User: The target is a DUF1904 domain-containing protein: MSKFIATIQQGHNADDLREHLAKGLQNIAIESFGKEAANSEVKWKVIPKSFAWTAGKPSRTSALICVVPEDLEFETRAKFMAQINDYWVGQTGANPNELLIFTLNNGY

The starting nanobody, numbered sequentially along its chain, is: QVQLVESGGGLVQAGGSLRLSCAASRSIFSLYQIGWYRQAPGKQRELVADIFSDGDIFYADSVKGRFTIARDNAKNTAYLQMNSLKPEDTAVYYCNAWSPKADTRGLWGQGTQVTVSS

The two are predicted to dock like this:
Amino acid sequence: MSKFIATIQQGHNADDLREHLAKGLQNIAIESFGKEAANSEVKWKVIPKSFAWTAGKPSRTSALICVVPEDLEFETRAKFMAQINDYWVGQTGANPNELLIFTLNNGY
Amino acid sequence: QVQLVESGGGLVQAGGSLRLSCAASRSIFSLYQIGWYRQAPGKQRELVADIFSDGDIFYADSVKGRFTIARDNAKNTAYLQMNSLKPEDTAVYYCNAWSPKADTRGLWGQGTQVTVSS
Repeated sequence: MSKFIATIQQGHNADDLREHLAKGLQNIAIESFGKEAANSEVKWKVIPKSFAWTAGKPSRTSALICVVPEDLEFETRAKFMAQINDYWVGQTGANPNELLIFTLNNGY
Repeated sequence: QVQLVESGGGLVQAGGSLRLSCAASRSIFSLYQIGWYRQAPGKQRELVADIFSDGDIFYADSVKGRFTIARDNAKNTAYLQMNSLKPEDTAVYYCNAWSPKADTRGLWGQGTQVTVSS
């Protein structure tokens, strides 16, 4: 069962860091949701350059889709999403304006 | 407030060695994932080596077998031993510390210059 879907473009720094990034994302999930998140996995999708668009033009945008427990309080969800952003940007050097983070409510 | 200070950079001939240190101002180092990053002029910052709070270690492919990361939690210091240095290792090296448990954003030092001459 996947807990993260990471869509990146060919040539993105994250492609060379998959296991390192996955471990850090897993640690964030454990901190936010407890030990049941220990089996969180990252499903990687690599798309060709320019196959993502932002504001009507090709962009280098990546997307993280995160499956989170239902009924999260807003503050818990916001902290989780902020930690994901800070970790990803810090570790990859990516432009923060080129990262979208989504949370999906789903039963754990 | 935790501060990070890098040291140990300098000029070295190709094939030489340097040891970088990253010292933290407080004894909370054991909670942190510690990483070394580098950035050459005109390039993106890249991860060089990382050590998680549980001791797991990651190296970028470009440095495997040449660089060794270690941490000494009693001294609040992390180290990067750099052997068999190449001109392409020339960069500013930064230490980073991060932990979800500390509810802090990542902490970055000011950087230390490493220059490898041929």

Expert: All structures here, and all verdicts on whether a mutation strengthens, weakens or preserves binding, are computed rather than measured.

User: How does a binder with alanine in place of Asp50 and isoleucine in place of Asp103 compare with the start in predicted affinity?

Expert: It is predicted to fall far short. Asp50 in CDR2 hydrogen-bonds to the target's His20, and Asp103 in CDR3 forms a salt bridge with the target's Lys79. Neither nonpolar replacement can make such bonds, which may explain the loss, though the variant has no reliable pose.

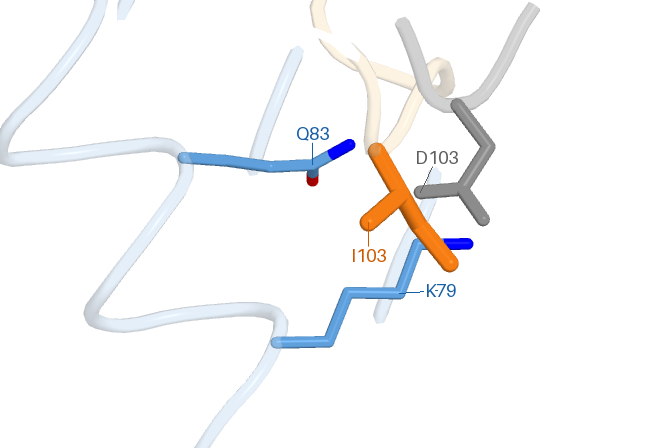
Isoleucine (orange) in place of Asp103 (gray), overlaid on the starting pose near target Lys79 and Gln83 (blue). Here and below, any dashes link polar atoms that lie close in one sampled model; the description keeps to bonds found in a majority of the models.

User: Would glutamine in place of Asp54 and leucine in place of Trp98 be a gain or a loss?

Expert: A large predicted loss, with no dependable binding position. Asp54 pairs with the target's Lys23, while Trp98 in CDR3 rests against target Ile28 and Tyr87. Glutamine lacks the charge and leucine the aromatic face, and either could matter.

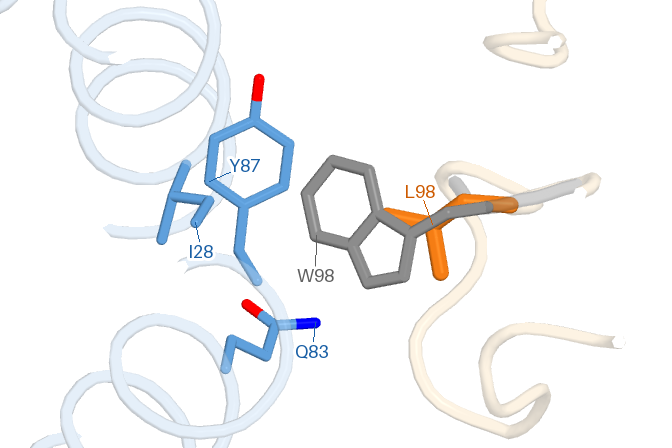
Leucine in place of Trp98, overlaid on the starting pose beside target Ile28 and Tyr87.

User: With phenylalanine in place of Asp56 and glycine in place of Asp103, is modelled binding tightened or loosened?

Expert: Loosened, by the look of the prediction. Both aspartates form salt bridges, Asp56 with the target's Lys23 and Asp103 with its Lys79. The new contacts are uncertain, but removing both negative charges plausibly costs attraction to those lysines.

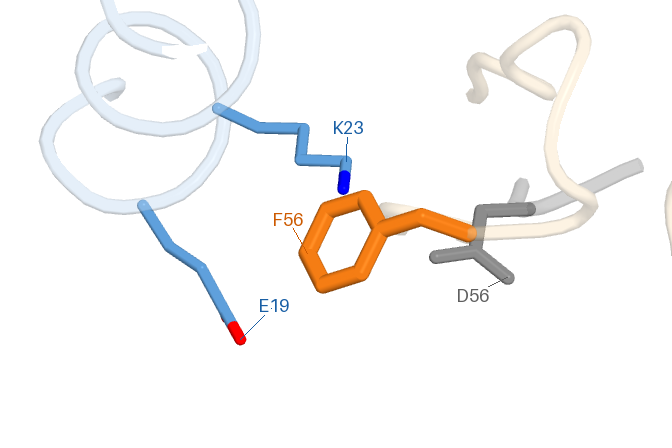
Phenylalanine in place of Asp56, near target Glu19 and Lys23.

User: Determine whether predicted binding rises with tyrosine in place of both Asp50 and Asp56.

Expert: No, it is predicted to fall steeply. These short side chains engage target His20 and Lys23, respectively. Bulky rings may crowd that helix, and tyrosine cannot replace the salt bridge, but there is no trustworthy pose to check this against.

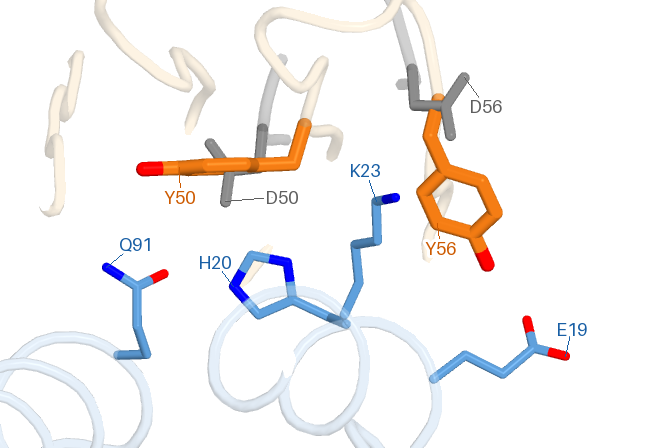
Tyrosines in place of Asp50 and Asp56, with target His20, Lys23 and Gln91.

User: How does tyrosine in place of Phe52 compare with the best design so far?

Expert: Its computed affinity falls far short, and its placement is unresolved. Phe52 in CDR2 lies against the target's His20 and Lys23. The mutation adds only a hydroxyl, which suggests that the ring sits where an extra polar atom finds no room or no partner.

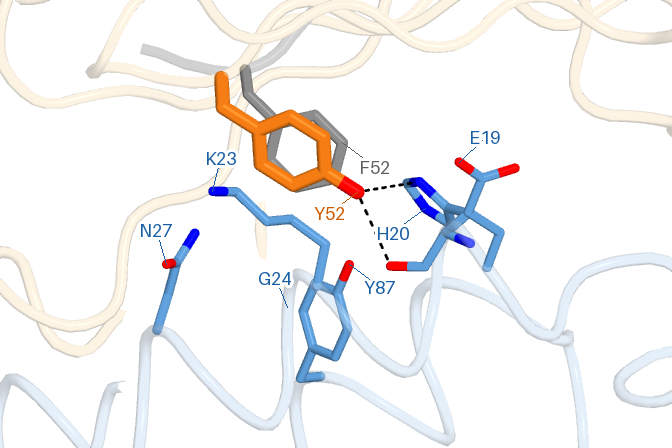
Tyrosine in place of Phe52, beside target His20, Lys23 and Gly24.

User: Would leucine in place of Pro100 be a gain or a loss?

Expert: A large loss is expected. Pro100 nestles against target Ile28 and Glu31, and its backbone hydrogen-bonds to target Gln83. Leucine is also hydrophobic yet yields no settled pose, so proline's compact shape or its restraint on CDR3 probably matters.

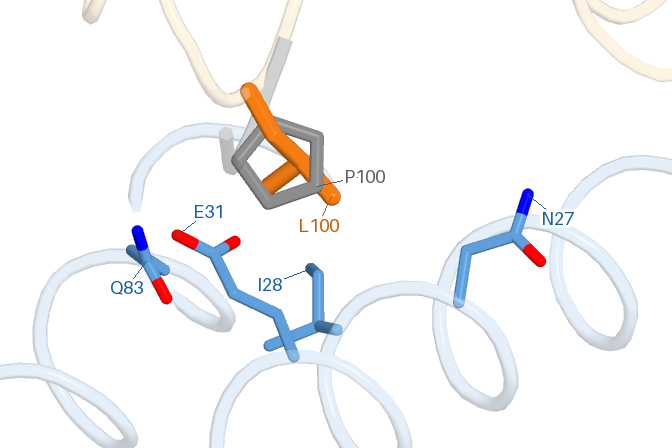
Leucine in place of Pro100, near target Ile28, Glu31 and Gln83.

User: With isoleucine in place of Leu31 and tyrosine in place of Trp98, is modelled binding tightened or loosened?

Expert: Tightened, according to the prediction, and both mutations carry forward. Tyr98 meets target Ile28 and Tyr87 as tryptophan does, while position 31 in CDR1 has no lasting target contact before or after. The binder's Arg45 loses its hydrogen bond to the backbone of target Gly90. A smaller ring may fit better, but the contacts neither explain the gain nor separate the two mutations.

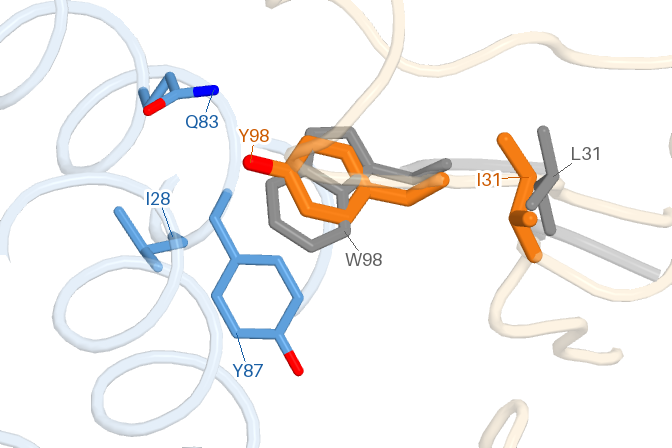
Tyrosine in place of Trp98 and isoleucine in place of Leu31, with target Ile28 and Tyr87.

User: Determine whether predicted binding rises from there with serine in place of Asp50 and tyrosine in place of Phe52.

Expert: No, computed binding drops sharply, leaving no clear pose. Asp50 hydrogen-bonds to target His20, and Phe52 covers target His20, Lys23 and Gly24. Tyr52 is damaging alone in the starting design, so it is the likelier cause, and this step says little about serine.

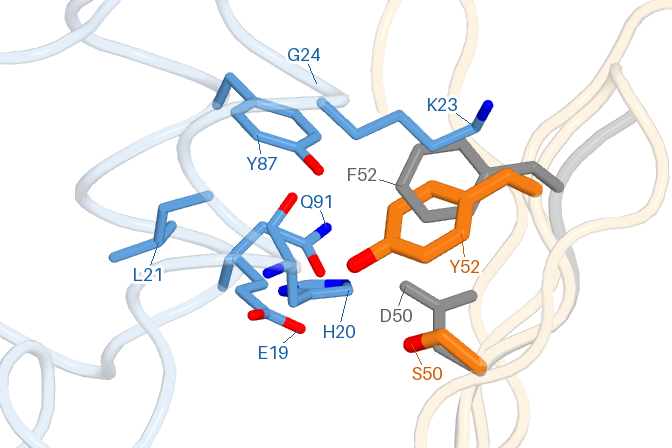
Tyrosine in place of Phe52 and serine in place of Asp50, overlaid on the earlier pose near target His20, Lys23 and Gly24.

User: How does arginine in place of Gln33 compare with the best design so far?

Expert: It is predicted to bind far more weakly. Gln33 in CDR1 both touches and hydrogen-bonds to the target's Tyr87. Arginine is longer and charged, and may not fit where the neutral amide does, though its own contacts cannot be assigned.

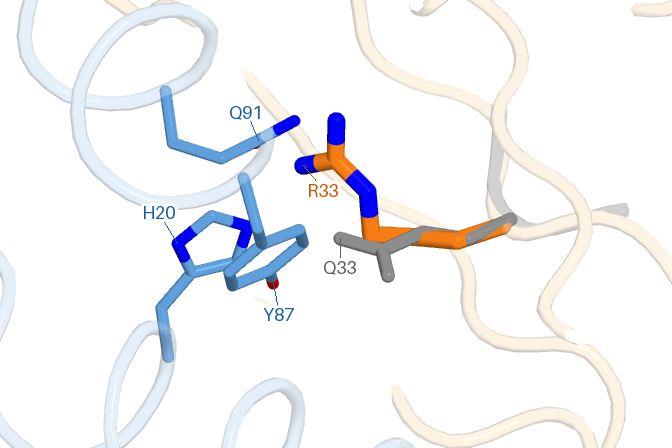
Arginine in place of Gln33, overlaid on the earlier pose beside target His20, Tyr87 and Gln91.

User: Would glycine in place of Gln33 and tryptophan in place of Tyr98 be a gain or a loss?

Expert: A heavy predicted loss, without a convincing pose. Both existing residues contact target Tyr87, and Tyr98 also reaches target Ile28. Tryptophan makes those same contacts in the starting design, so suspicion falls mainly on glycine, which removes the hydrogen-bonding side chain at 33.

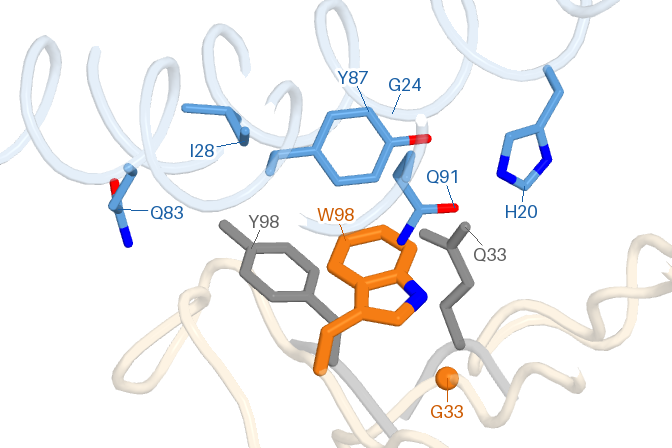
Tryptophan in place of Tyr98 and glycine in place of Gln33, with target Ile28, Tyr87 and Gln91.

User: With leucine in place of Pro100 and alanine in place of Thr104, is modelled binding tightened or loosened?

Expert: Greatly loosened in the prediction, with the arrangement left uncertain. Proline's fit against target Ile28 and Glu31 is given up again, and alanine cannot keep Thr104's hydrogen bond to target Asp86. Given its effect alone, Leu100 could account for the whole loss.

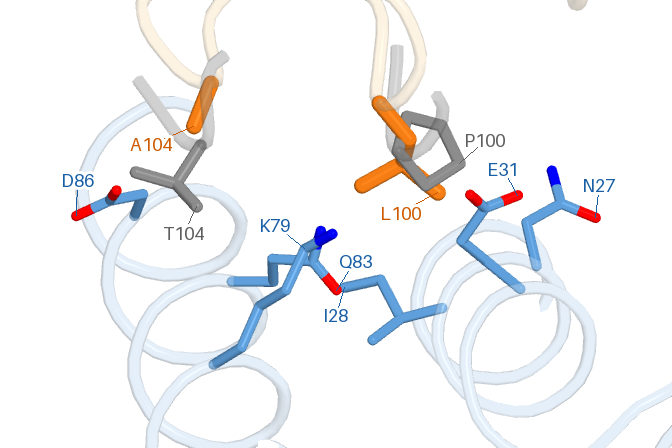
Leucine in place of Pro100 and alanine in place of Thr104, near target Ile28, Glu31 and Asp86.

User: Determine whether predicted binding rises with isoleucine in place of Asn96 and asparagine in place of Lys101.

Expert: No, it is expected to fall a long way. Lys101 forms a salt bridge with target Glu31, which neutral asparagine cannot, while Asn96 only grazes target Gln91. The missing charge is a plausible cause, but with two mutations and no reliable pose, isoleucine may share the blame.

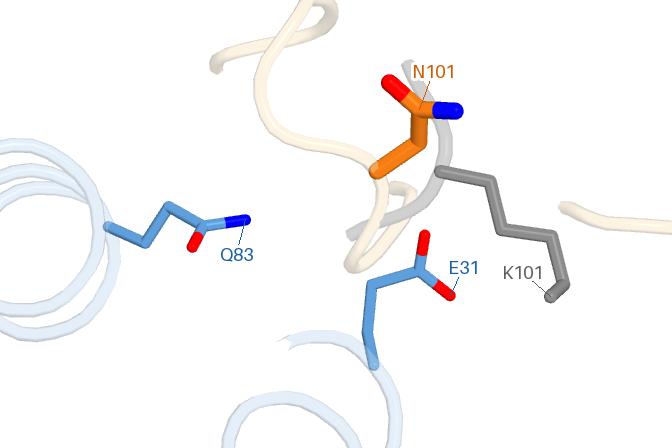
Asparagine in place of Lys101, near target Glu31 and Gln83.

User: How does the variant with isoleucine in place of Asp54 and leucine in place of Asp56 compare with the best design so far?

Expert: It trails far behind in predicted affinity and finds no definite position. Both aspartates form salt bridges with the target's Lys23. Hydrophobic replacements would leave that lysine's charge without either partner, a likely reason for the loss.

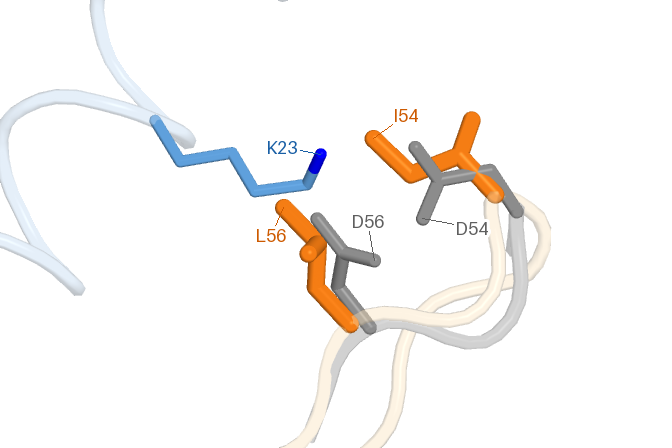
Isoleucine in place of Asp54 and leucine in place of Asp56, overlaid on the earlier pose around target Lys23.

User: Would leucine in place of Gln33 and lysine in place of Phe58 be a gain or a loss?

Expert: A large computed loss. Leucine cannot reproduce Gln33's hydrogen bond to target Tyr87. Phe58 lies across target Glu19, His20 and Lys23, so lysine would remove a flat surface and bring positive charge near another lysine. Either could hurt, and the new contacts are unknown.

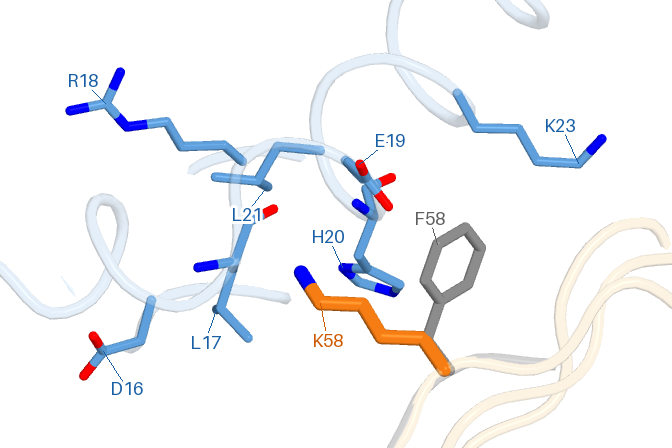
Lysine in place of Phe58, overlaid on the earlier pose by target Glu19, His20 and Lys23.

User: With leucine in place of Phe58 and glutamate in place of Asn96, is modelled binding tightened or loosened?

Expert: Much loosened, the prediction suggests, and no firm pose emerges. Leucine keeps Phe58's hydrophobic character but may cover the helix around target His20 less well. Glutamate adds a possibly unpaired charge where Asn96 brushes target Gln91. Their effects cannot be separated.

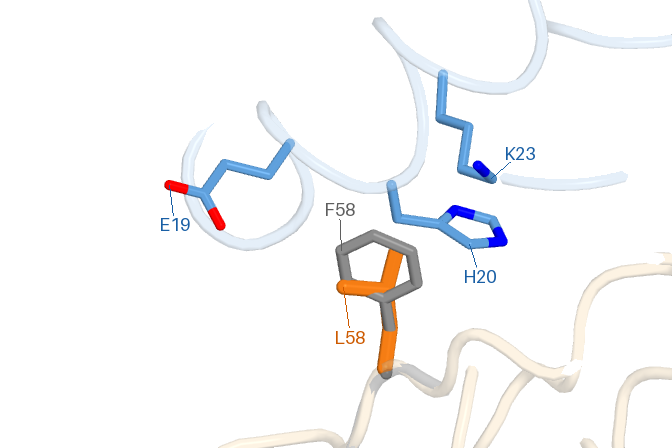
Leucine in place of Phe58, overlaid on the earlier pose against target Glu19, His20 and Lys23.

User: Determine whether predicted binding rises with phenylalanine in place of Tyr98.

Expert: Yes, it is predicted to rise, making this the best design so far. The ring still rests on target Ile28 and Tyr87. Only the hydroxyl is gone, suggesting that this largely hydrophobic patch prefers a nonpolar ring. Elsewhere, the binder's Gln44 now touches target Gly93 and hydrogen-bonds to its backbone, and the binder's Trp108 settles against target Gly90.

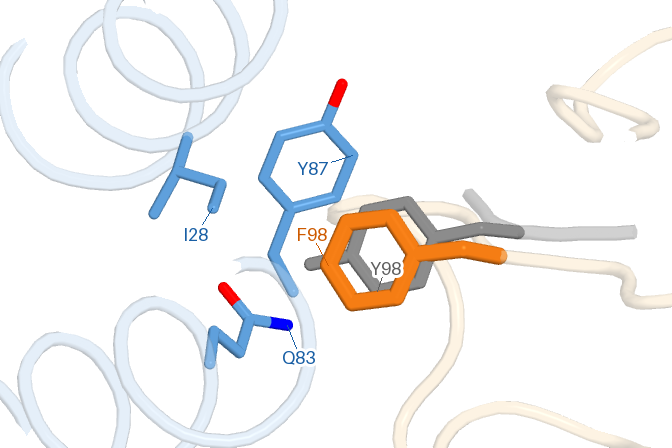
Phenylalanine in place of Tyr98, beside target Ile28, Gln83 and Tyr87.

User: How does the variant with serine in place of Asp50 and threonine in place of Ile57 compare with that design?

Expert: It outperforms it in predicted affinity, and both mutations stay. Ser50 retains the contact and hydrogen bond with target His20, so a negative charge seems unnecessary there. Position 57 has no persistent target contact either way, and neither mutation can be credited alone.

Nearby, the binder's Gln33 gains a hydrogen bond to target Gln91, its Tyr37 trades packing against that residue for a bond to the backbone, and its Leu47 meets target Leu17. The binder's Gln44 lets go of target Gly93. Serine's acceptance here also points to Tyr52 as the problem in their earlier pairing.

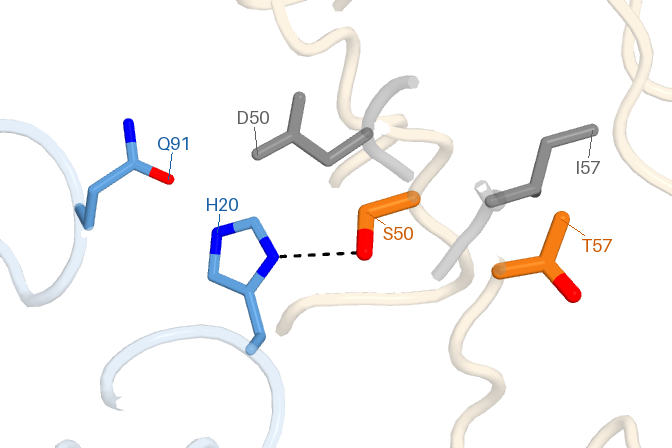
Serine in place of Asp50 and threonine in place of Ile57, with target His20 and Gln91.

User: Would glycine in place of Arg105 and asparagine in place of Gly106 be a gain or a loss?

Expert: A predicted gain, and both are kept. Arg105's salt bridge to target Asp86 gives way to a faint touch from glycine. Where Gly106 has no steady contact, however, Asn106 lies against target Gly90 and hydrogen-bonds to target Gln91 and the backbone of target Asp86. The binder's Tyr37 also regains its packing against target Gln91, and its Asp103 pairs with target Lys79 again. These contacts apparently outweigh the lost bridge, perhaps helped by glycine's flexibility.

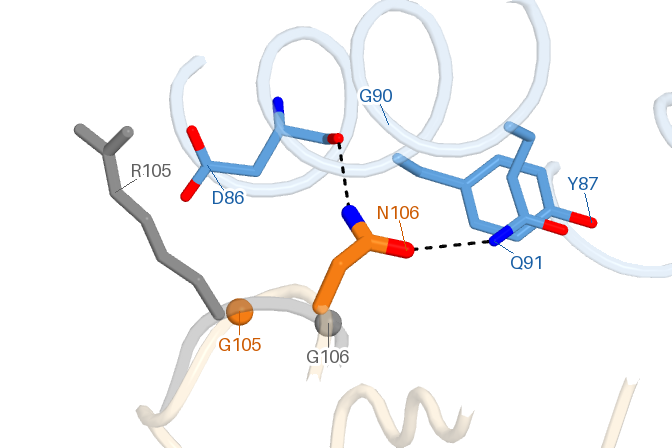
Glycine in place of Arg105 and asparagine in place of Gly106, near target Asp86, Gly90 and Gln91.

User: Which design is best overall?

Expert: The one from that last step, which is predicted to bind far better than the start and has a confidently modelled interface. It carries Ile31, Ser50, Thr57, Phe98, Gly105 and Asn106.

Its sequence is: QVQLVESGGGLVQAGGSLRLSCAASRSIFSIYQIGWYRQAPGKQRELVASIFSDGDTFYADSVKGRFTIARDNAKNTAYLQMNSLKPEDTAVYYCNAFSPKADTGNLWGQGTQVTVSS

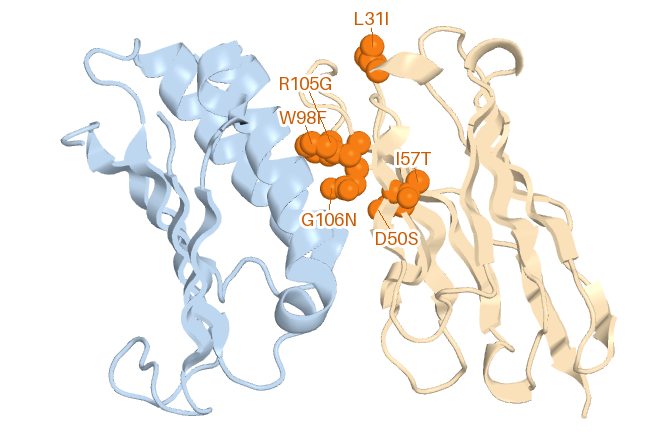
The whole final complex, with the target pale blue, the binder pale orange and side chains that differ from the start as orange spheres.

User: What does this target want from a binder?

Expert: Along the target helix bearing His20 and Lys23, the predictions favor phenylalanines at binder positions 52 and 58, a small hydrogen-bonding residue at 50, and aspartates at 54 and 56 to meet the lysine. Around target Ile28 and Tyr87, they favor a nonpolar ring at binder position 98 and proline at 100, with the binder's Lys101 and Asp103 complementing target Glu31 and Lys79. Along the target's stretch from Asp86 to Gln91, they favor neutral hydrogen-bonding groups, supplied by the binder's Gln33, Tyr37, Asn96 and Asn106.

The clearest binder mutations to avoid are tyrosine at 52, leucine at 100 and arginine at 33, each predicted to be very costly alone. Removing the charges at 54, 56, 101 and 103, or the rings at 58 and 98, also looks unfavorable, though that evidence comes only from paired mutations.